Designing a minibinder against nucleoside 2-deoxyribosyltransferase

An arginine projects from a helix of the target, a bacterial nucleoside 2-deoxyribosyltransferase, into a row of acidic side chains on a 77-residue minibinder. Every structure and outcome described here is computed, and none rests on a binding measurement.

Target sequence: MRVIYLAGPLFTEAERDWHRKTRRLLLEQASRRGEHVEIIWPYELIASEEIAALGAEARAEIFRRCKVGLDRADLLIALLDGTQVDDGTAWEIGYFFATKAADAKIVGIRTDFRRAGESEHAIVNAMVEMACDVIVNTQAGLQEAVFGPDRAHDVDGEIAYSAGIGRA

Starting binder sequence: NISGLSSEELKAIIQEFIEEMKTKPLSKDEKERILDTVEEIAAKSGLGHMLDEIYMAFYKDDAEAIAVLRQLIAAIQ

Computed backbone of the complex, before any changes:
């Protein structure tokens, strides 16, 4: 079972909606492939009632739970949209990069067509961009980066799994 | 909008989804719309921890989806 941490901003309805849809797509692919995955989505780590009960301690508890999630994760998926990468997301990328197992991966996804890097060729800031093993720009690209190509519908009919890849 | 609905009203909505699934196969779009409402109900009911299992069941087959929706109904207080 793989543990996947979904990093990214959660401040707007659109951001939360994007993550909900992404979680569903990941679980759909996992189900189709017979894989079990656990999705750690920070929005769900603490309930509103618990936040109210903790009061001033809520932010420390949120931070602690996010770190536990990052320590458990085998894969970090990071939404890089925006005129700047979200500072919480950038911190999570840096922490995971420094602490992860050697085979754990960081997959960035940027659907924003605006560039946010410091040079003409940069997608985002170099510290974020270089920490990612790959940056994709579509949901299909994300699913392929996480699960590999969909072998069920090899166009050429070489379902003998042509040593691992159908073409796009 | 499920805001302001009682637990019994929330259970009834889920039961309606179950009956619909028993009568015909649902398209992906229909499943996604059901999942939108189910996610909202789970969050309101403090049952967000069930969502991974619910999604996995929905994408496996309708019988598993029905079984997990019955579990969700049973968990709503």
């Amino acid at each position: 079972m793989r543990v996947i941490y979904l990093a990214g901003p959660l401040f707007t309805e659109a951001e939360r909606d994007w993550h909900r849809k992404t979680r569903r797509l990941l679980l759909e692919q996992a189900s189709r492939r017979g894989e079990h995955v656990e999705i750690i989505w920070p929005y769900e780590l603490i309930a509103s009632e618990e936040i109210a009960a903790l009061g001033a301690e809520a932010r420390a508890e949120i931070f602690r739970r996010c770190k536990v999630g990052l320590d458990r994760a085998d894969l970090l998926i990071a939404l890089l949209d925006g005129t700047q990468v979200d500072d919480g997301t950038a911190w999570e990328i840096g922490y995971f990069f420094a602490t992860k197992a050697a085979d754990a991966k960081i997959v960035g996804i940027r659907t924003d067509f605006r560039r946010a890097g410091e040079s003409e060729h940069a997608i985002v800031n170099a510290m974020v961009e270089m920490a990612c093993d790959v940056i994709v720009n579509t949901q299909a690209g994300l699913q392929e980066a996480v699960f590999g190509p969909d072998r069920a519908h090899d166009v050429d009919g070489e379902i003998a799994y042509s040593a691992g890849i159908g073409r796009a | 909008n499920i805001s302001g609905l009682s637990s019994e009203e929330l259970k009834a909505i889920i039961q309606e989804f179950i009956e619909e699934m028993k009568t015909k196969p649902l398209s992906k779009d229909e499943k996604e719309r059901i999942l939108d409402t189910v996610e909202e109900i789970a969050a309101k009911s403090g049952l967000g921890h069930m969502l991974d299992e619910i999604y996995m069941a929905f994408y496996k087959d309708d019988a598993e989806a029905i079984a997990v929706l019955r579990q969700l109904i049973a968990a709503i207080q």

That arginine is target Arg24, and it forms salt bridges with Glu32, Asp36 and Glu39 on binder helix 2. Binder helix 3 lies alongside, resting Asp52, Tyr55 and Met56 against target Leu27. Each variant is made from the best design so far, called the parent, and compared with it.

1. Gly48Ser with Tyr55Ile is predicted to bind far better. Both swaps lie on binder helix 3. Ser48 rests against target Glu44, which glycine only grazed, while Ile55 keeps the tyrosine's contacts with target Arg23, Arg24 and Leu27. Binder Tyr59 loses touch with Arg24. A compact hydrophobe may suit this surface, and serine may steady the helix, but their contributions cannot be separated. This variant becomes the parent.

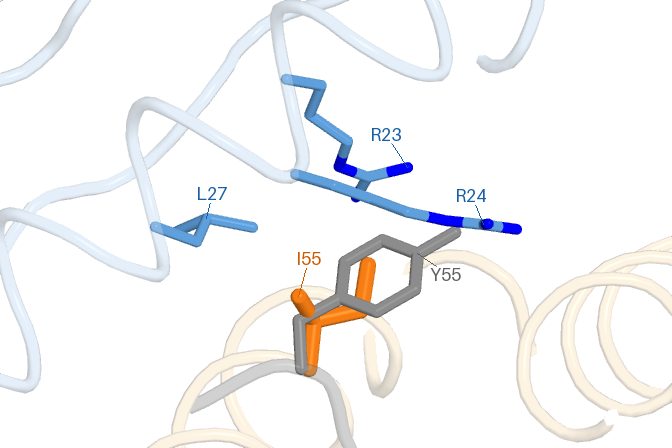
Tyr55Ile beside target Arg23, Arg24 and Leu27, with the old side chain gray, the new one orange and target residues blue. The close-ups each come from a single predicted structure, whose polar contacts are dashed; the text follows the consensus of the predictions, so the two can differ.

2. Leu35Phe ranks far worse. In the parent, this helix 2 leucine lies against target Arg24 and shares a backbone hydrogen bond with it. With phenylalanine, the binder can no longer be placed reliably on the target. Both side chains are hydrophobic, so the ring's size or shape is the likely difficulty.

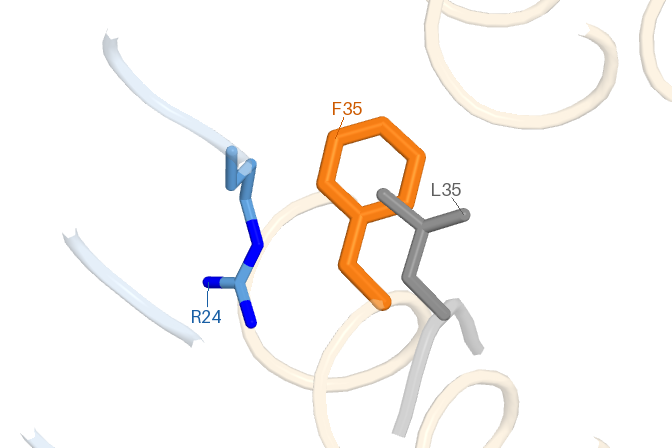
Leu35Phe beside target Arg24.

3. Lys28Arg, Asp36Glu and Ile55Met together are predicted to diminish binding sharply. The parent's Lys28 and Asp36 form salt bridges with target Glu28 and Arg24, respectively, and its Ile55 covers the patch around target Leu27. Each swap preserves charge or hydrophobicity but adds reach, and no dependable binding arrangement emerges. Geometry may therefore matter even when the chemical class is retained.

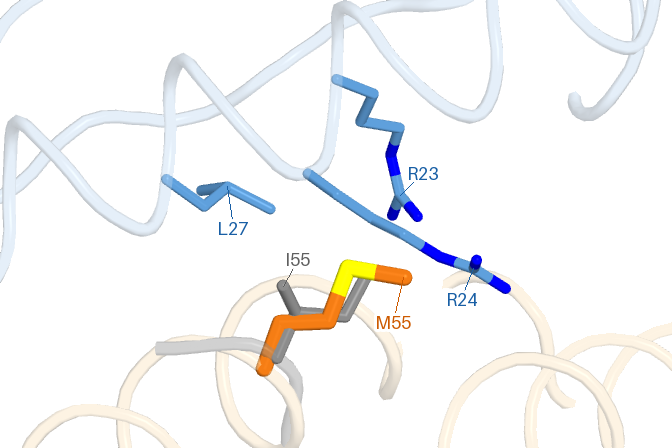
Ile55Met with target Arg23, Arg24 and Leu27.

4. With Lys44Ala and Asp52Glu, the modelled interface deteriorates greatly. The parent's Lys44, on helix 2, only brushes target Glu49. Its Asp52 is much more engaged, pairing with target Arg23, touching Leu27 and hydrogen bonding to the backbone of Ile39 in a strand. An extra methylene could upset that fit, although the variant's placement is too uncertain to confirm this.

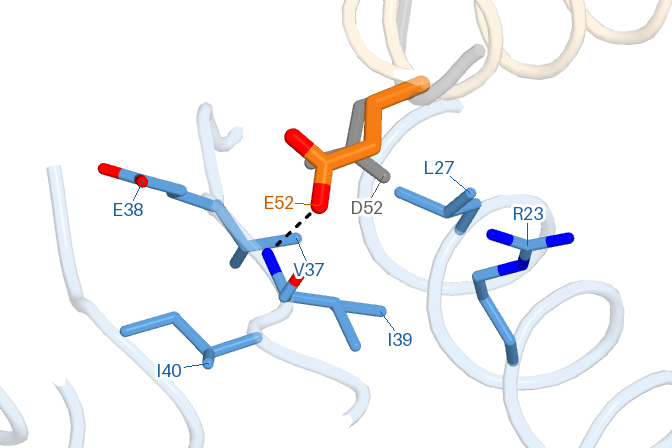
Asp52Glu with target Arg23, Leu27 and Val37 through Ile40.

5. Asp52Ser is predicted to boost binding substantially. Serine gives up the salt bridge to target Arg23, but keeps the Leu27 contact and the hydrogen bond to the Ile39 backbone, and now meets target Glu38. Binder Glu39 pairs with Arg23 and leaves target Arg20, binder Met56 reaches target Val37, and binder Leu35 loses its backbone hydrogen bond. A small neutral group plausibly satisfies the strand without bringing negative charge near Glu38. Ser52 is carried forward.

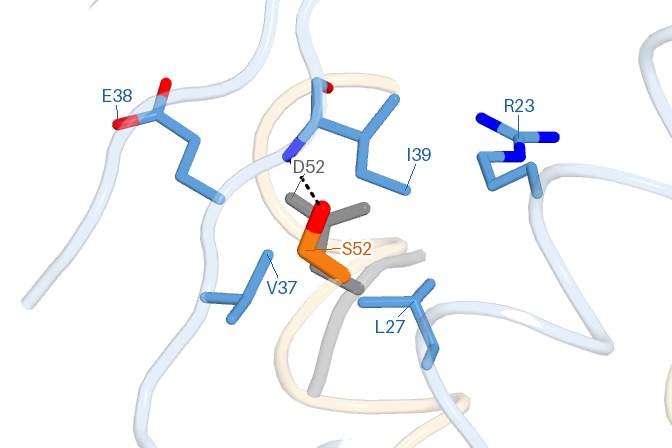
Asp52Ser with target Arg23, Leu27, Val37, Glu38 and Ile39.

6. Lys28Gly with Tyr59Lys is predicted to bind much worse. Both parent residues engage target Glu28, Lys28 through a salt bridge from helix 2 and Tyr59 through packing from helix 3. The variant has no trustworthy docked position. Glycine removes the charge and can loosen a helix, while lysine lacks the ring's broad face, so either swap could be responsible.

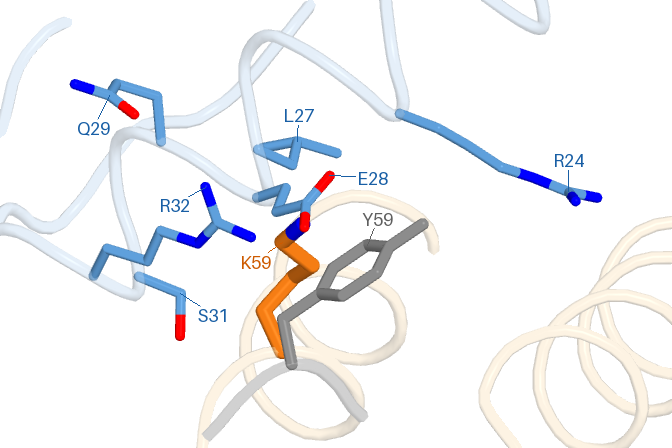
Tyr59Lys, laid onto the parent's pose, near target Arg24, Leu27, Glu28, Ser31 and Arg32.

7. With Ala43Phe, Ser45Lys and Ile73Thr, the modelled interface improves. Alanine made no lasting contact, whereas Phe43 reaches from binder helix 2 to target Tyr43 and Glu44. Binder positions 45, on helix 2, and 73, on helix 4, have no steady contact before or after. The added packing is the most plausible cause, though this variant does not isolate it. All three swaps enter the parent.

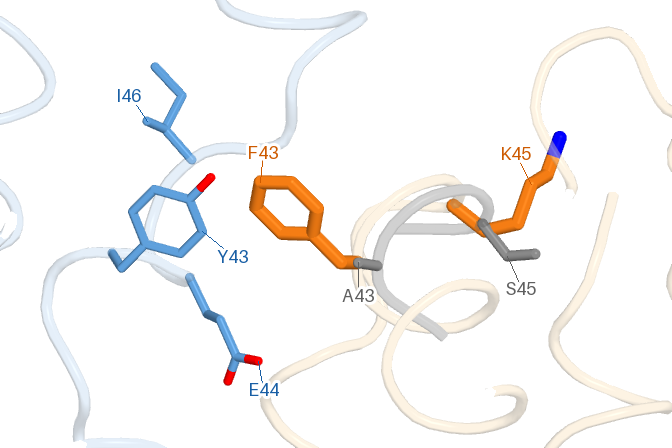
Ala43Phe and Ser45Lys with target Tyr43, Glu44 and Ile46.

8. Leu35Gln ranks much worse. Both side chains only skim target Arg24, but contacts disappear elsewhere. Binder Lys28 loses its salt bridge to target Glu28, binder Glu32 its backbone hydrogen bond with Arg24, and binder Ser52 its contact with target Glu38. Taken with the phenylalanine result, this suggests that leucine's shape and hydrophobicity help position the surrounding interface.

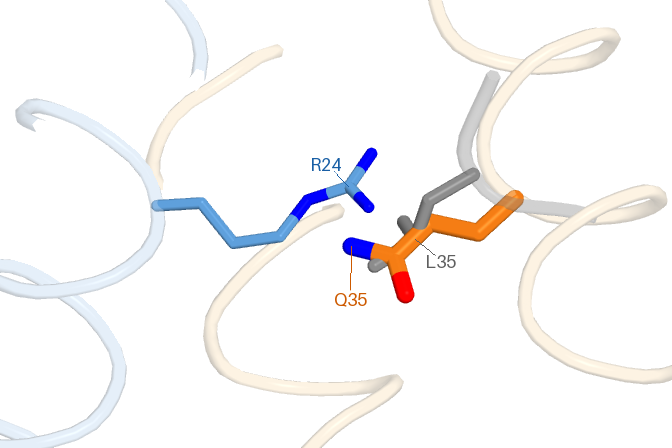
Leu35Gln beside target Arg24.

9. Lys44Arg leaves predicted binding about the same. Arginine, like lysine, makes only glancing contact with target Glu49, consistent with a peripheral position. Binder Lys28 comes near the similarly charged target Arg32 without an evident net cost. The parent keeps its lysine.

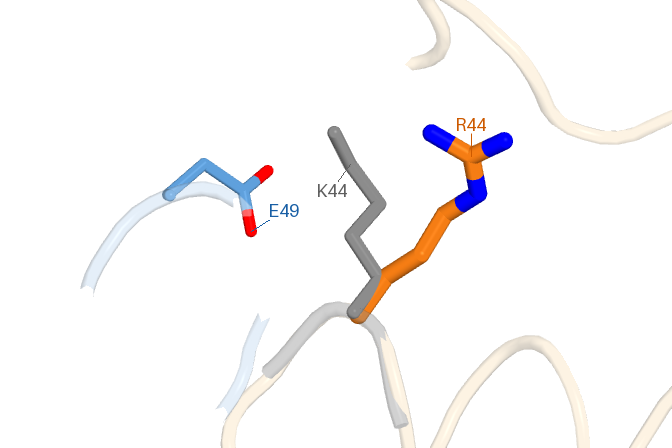
Lys44Arg beside target Glu49.

10. Lys28Tyr, Leu35Tyr and Phe43Tyr are predicted to diminish binding greatly. With these tyrosines on helix 2, the binder finds no well-defined seat. Position 28 gives up the charge that paired with target Glu28, and position 43 adds a hydroxyl to the ring that met target Tyr43 and Glu44. A ring at position 35 has already proved costly alone, making it a reasonable suspect.

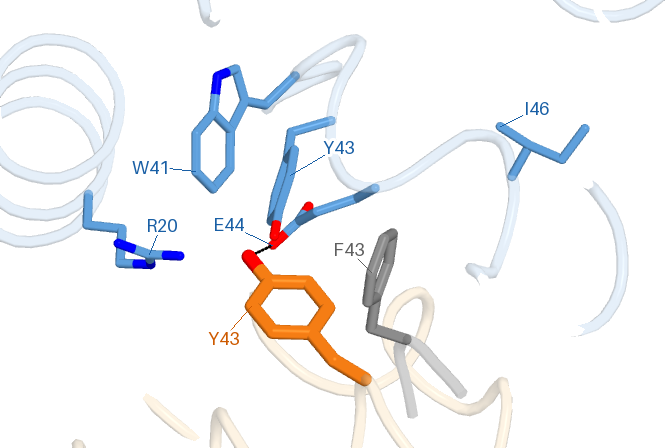
Binder Phe43Tyr with target Arg20, Trp41, Tyr43, Glu44 and Ile46.

11. Lys44Phe, Ser48Tyr and Ser52Tyr give a variant that ranks far worse. The parent's Ser48 sits against target Glu44, and its Ser52 fits between target Leu27 and the strand bearing Glu38 and Ile39. Large rings here might hold helix 3 away from the target, but the complex is too poorly defined to reveal new contacts.

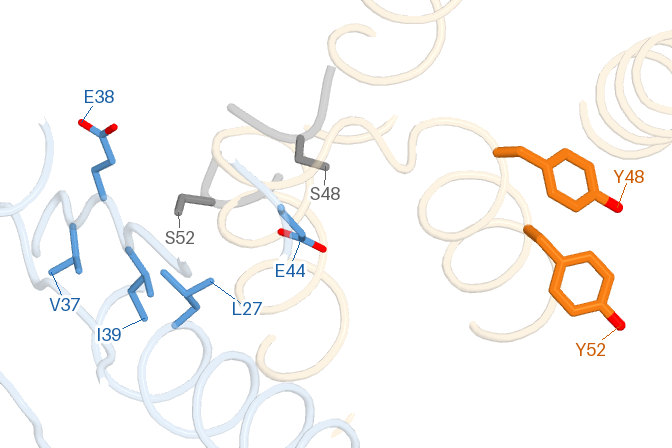
Ser52Tyr and Ser48Tyr, laid onto the parent's pose, with target Leu27, Val37, Glu38, Ile39 and Glu44.

12. The combination of Lys28Arg, Phe43His and Ser48Lys is predicted to bind far worse. Binder Arg28 keeps the bridge to target Glu28 but approaches the positive target Arg32. Binder His43 hydrogen bonds to target Glu44 while losing target Tyr43, and binder Lys48 still touches Glu44. Repulsion and lost hydrophobic packing may outweigh the gains, which include a salt bridge from binder Glu39 to target Arg20.

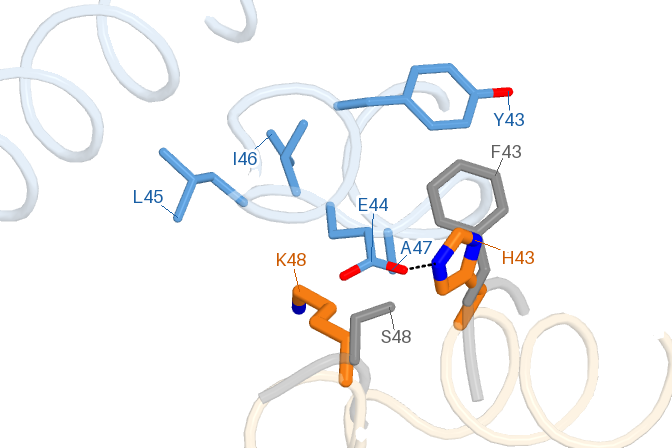
Phe43His and Ser48Lys with target Tyr43 through Ala47.

13. With Ser52Asp, the modelled interface deteriorates sharply. Aspartate recovers its salt bridge to target Arg23, and binder Leu51 settles against that arginine. Meanwhile binder Glu39 loses Arg23, and binder Met56 loses target Val37. This reversal of variant 5 supports the preference for serine in a second background, and shows that a salt bridge can come at the expense of other contacts.

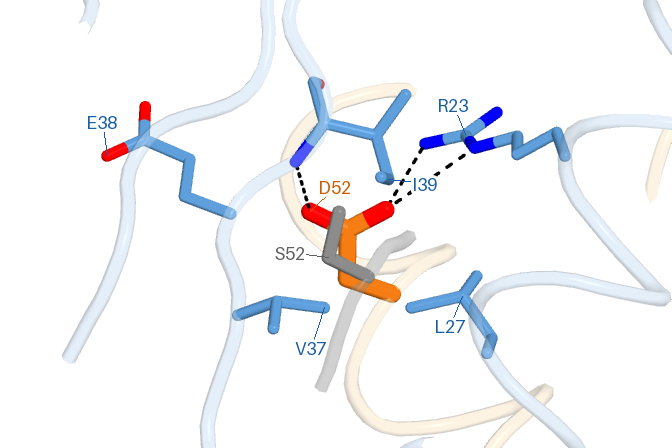
Ser52Asp with target Arg23, Leu27, Val37, Glu38 and Ile39.

14. Lys44Leu with Leu51Tyr ranks much worse. Binder position 44 remains marginal, while Tyr51 on helix 3 presses against target Arg23 and Glu44, which leucine scarcely reached. However, target Arg24 loses its packing with binder Ile55 and its backbone hydrogen bond with binder Glu32. The larger ring may gain local contact by disturbing the central fit.

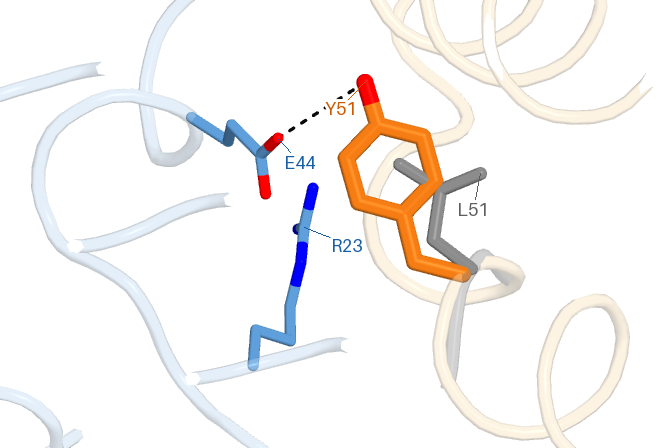
Leu51Tyr with target Arg23 and Glu44.

15. Lys44Asn with Ile55Tyr is predicted to bind worse. Binder Asn44 has no steady partner, while Tyr55 adds target Arg23 to isoleucine's contacts with Arg24 and Leu27. Binder Glu39 gains target Arg20 and binder Tyr59 gains Arg24, but binder Glu32 loses its backbone hydrogen bond and Ser52 parts from target Glu38. The outcome agrees with variant 1, although these mixed changes do not clearly explain it.

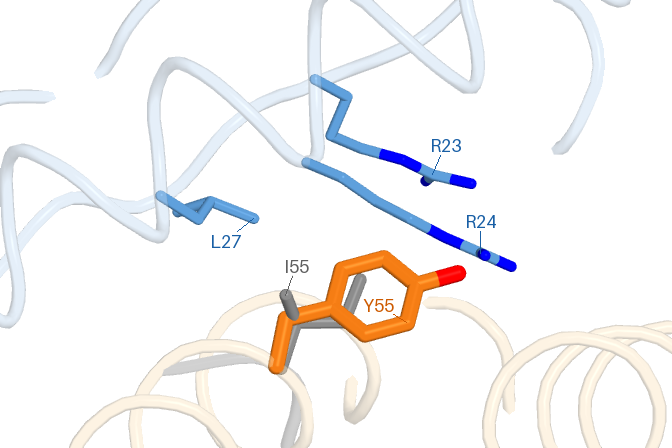
Ile55Tyr with target Arg23, Arg24 and Leu27.

16. Ile55Thr and Lys60Met together are predicted to diminish binding. Threonine retains target Leu27 but loses Arg24, which also loses its salt bridge with binder Glu32. Binder position 60, further along helix 3, merely grazes target Ser31 in either form. The smaller, more polar threonine probably covers the arginine's aliphatic stem less well.

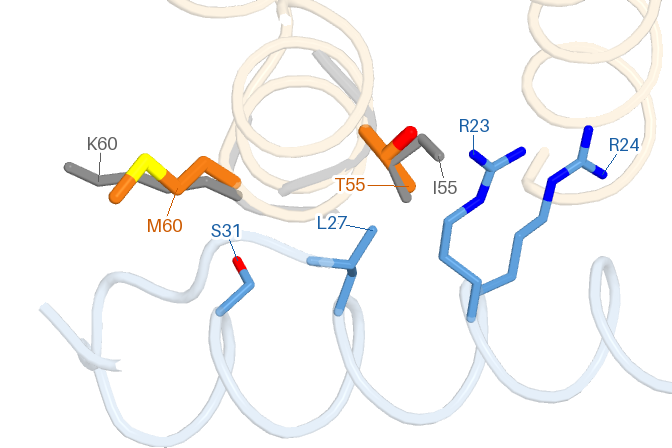
Ile55Thr and Lys60Met with target Arg23, Arg24, Leu27 and Ser31.

17. Phe43Leu ranks about level with the parent. Leucine stays against target Glu44 but no longer meets target Tyr43. The contact between rings thus appears dispensable when a sizeable hydrophobic side chain remains, so its loss alone is unlikely to explain variant 12. The parent retains Phe43.

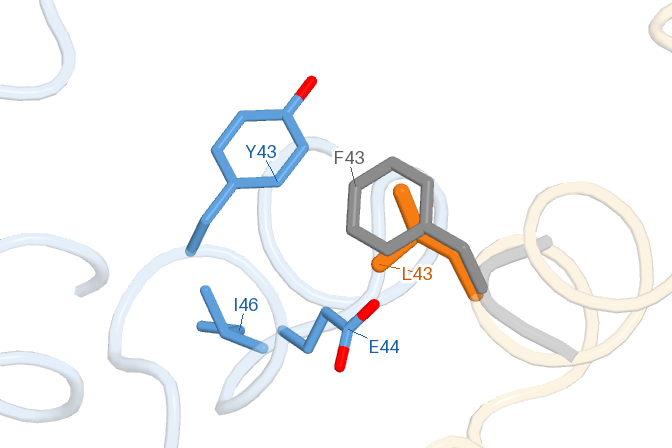
Phe43Leu with target Tyr43, Glu44 and Ile46.

18. With Phe43Gln and Ser52Asn, the modelled interface deteriorates. Binder Gln43 trades contact with target Tyr43 for a hydrogen bond to Glu44. Binder Asn52 keeps the bond to the target Ile39 backbone but leaves Leu27. Binder Met56 shifts from target Val37 to Ala30, binder Glu32 loses its backbone hydrogen bond, and binder Lys28 nears target Arg32. Either polarity at 43 or extra bulk at 52 could account for the decline.

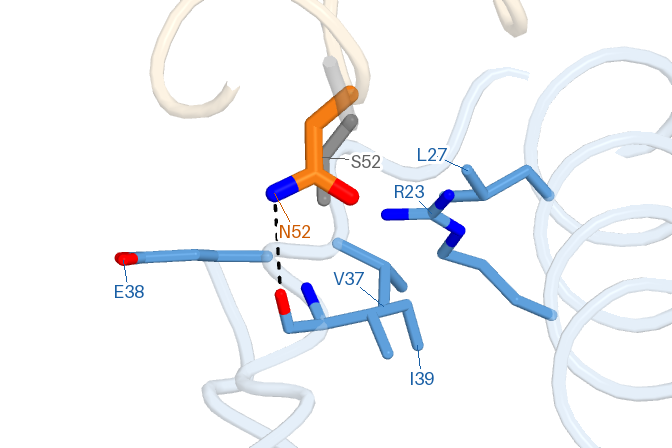
Ser52Asn with target Arg23, Leu27, Val37, Glu38 and Ile39.

The best design is variant 7, which is predicted to bind far better than the start and has a confidently modelled interface. It carries Ala43Phe, Ser45Lys, Gly48Ser, Asp52Ser, Tyr55Ile and Ile73Thr.

Final binder sequence: NISGLSSEELKAIIQEFIEEMKTKPLSKDEKERILDTVEEIAFKKGLSHMLSEIIMAFYKDDAEAIAVLRQLTAAIQ

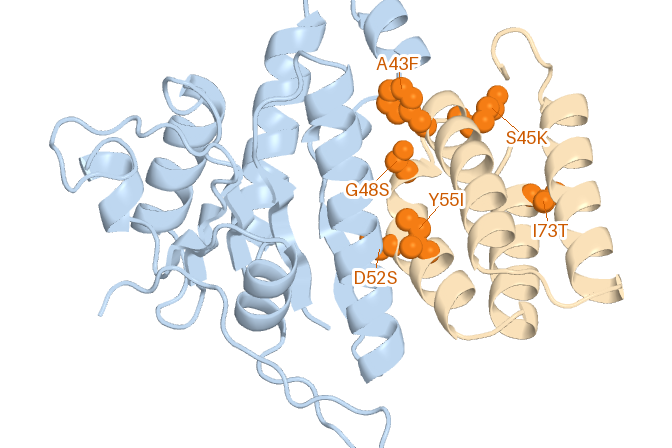
The final complex, with the target pale blue, the binder pale orange and side chains that differ from the start as orange spheres.

On binder helix 2, the predictions favor designs that offer Glu32, Asp36 and Glu39 to target Arg24, with Glu39 also reaching Arg23, and that pair Lys28 with target Glu28. Leucine is preferred at binder position 35 despite its slight direct contact. At position 43, either phenylalanine or leucine provides a hydrophobic surface against target Glu44.

On binder helix 3, the clearest preference is for a small, neutral serine at 52, hydrogen bonded to the backbone of target Ile39. The favored design also sets Ser48 against target Glu44 and Ile55 against target Arg24 and Leu27, though these preferences come from combined swaps. Binder Met56 spans target Leu27, Ser31, His36 and Val37, and binder Tyr59 covers target Glu28.

The predictions argue most directly against aspartate at binder position 52 and phenylalanine or glutamine at 35. With less certainty, they discourage bulky replacements at 48, 51 and 52, polar groups at 43, departures from isoleucine at 55, and loss of the charge at 28.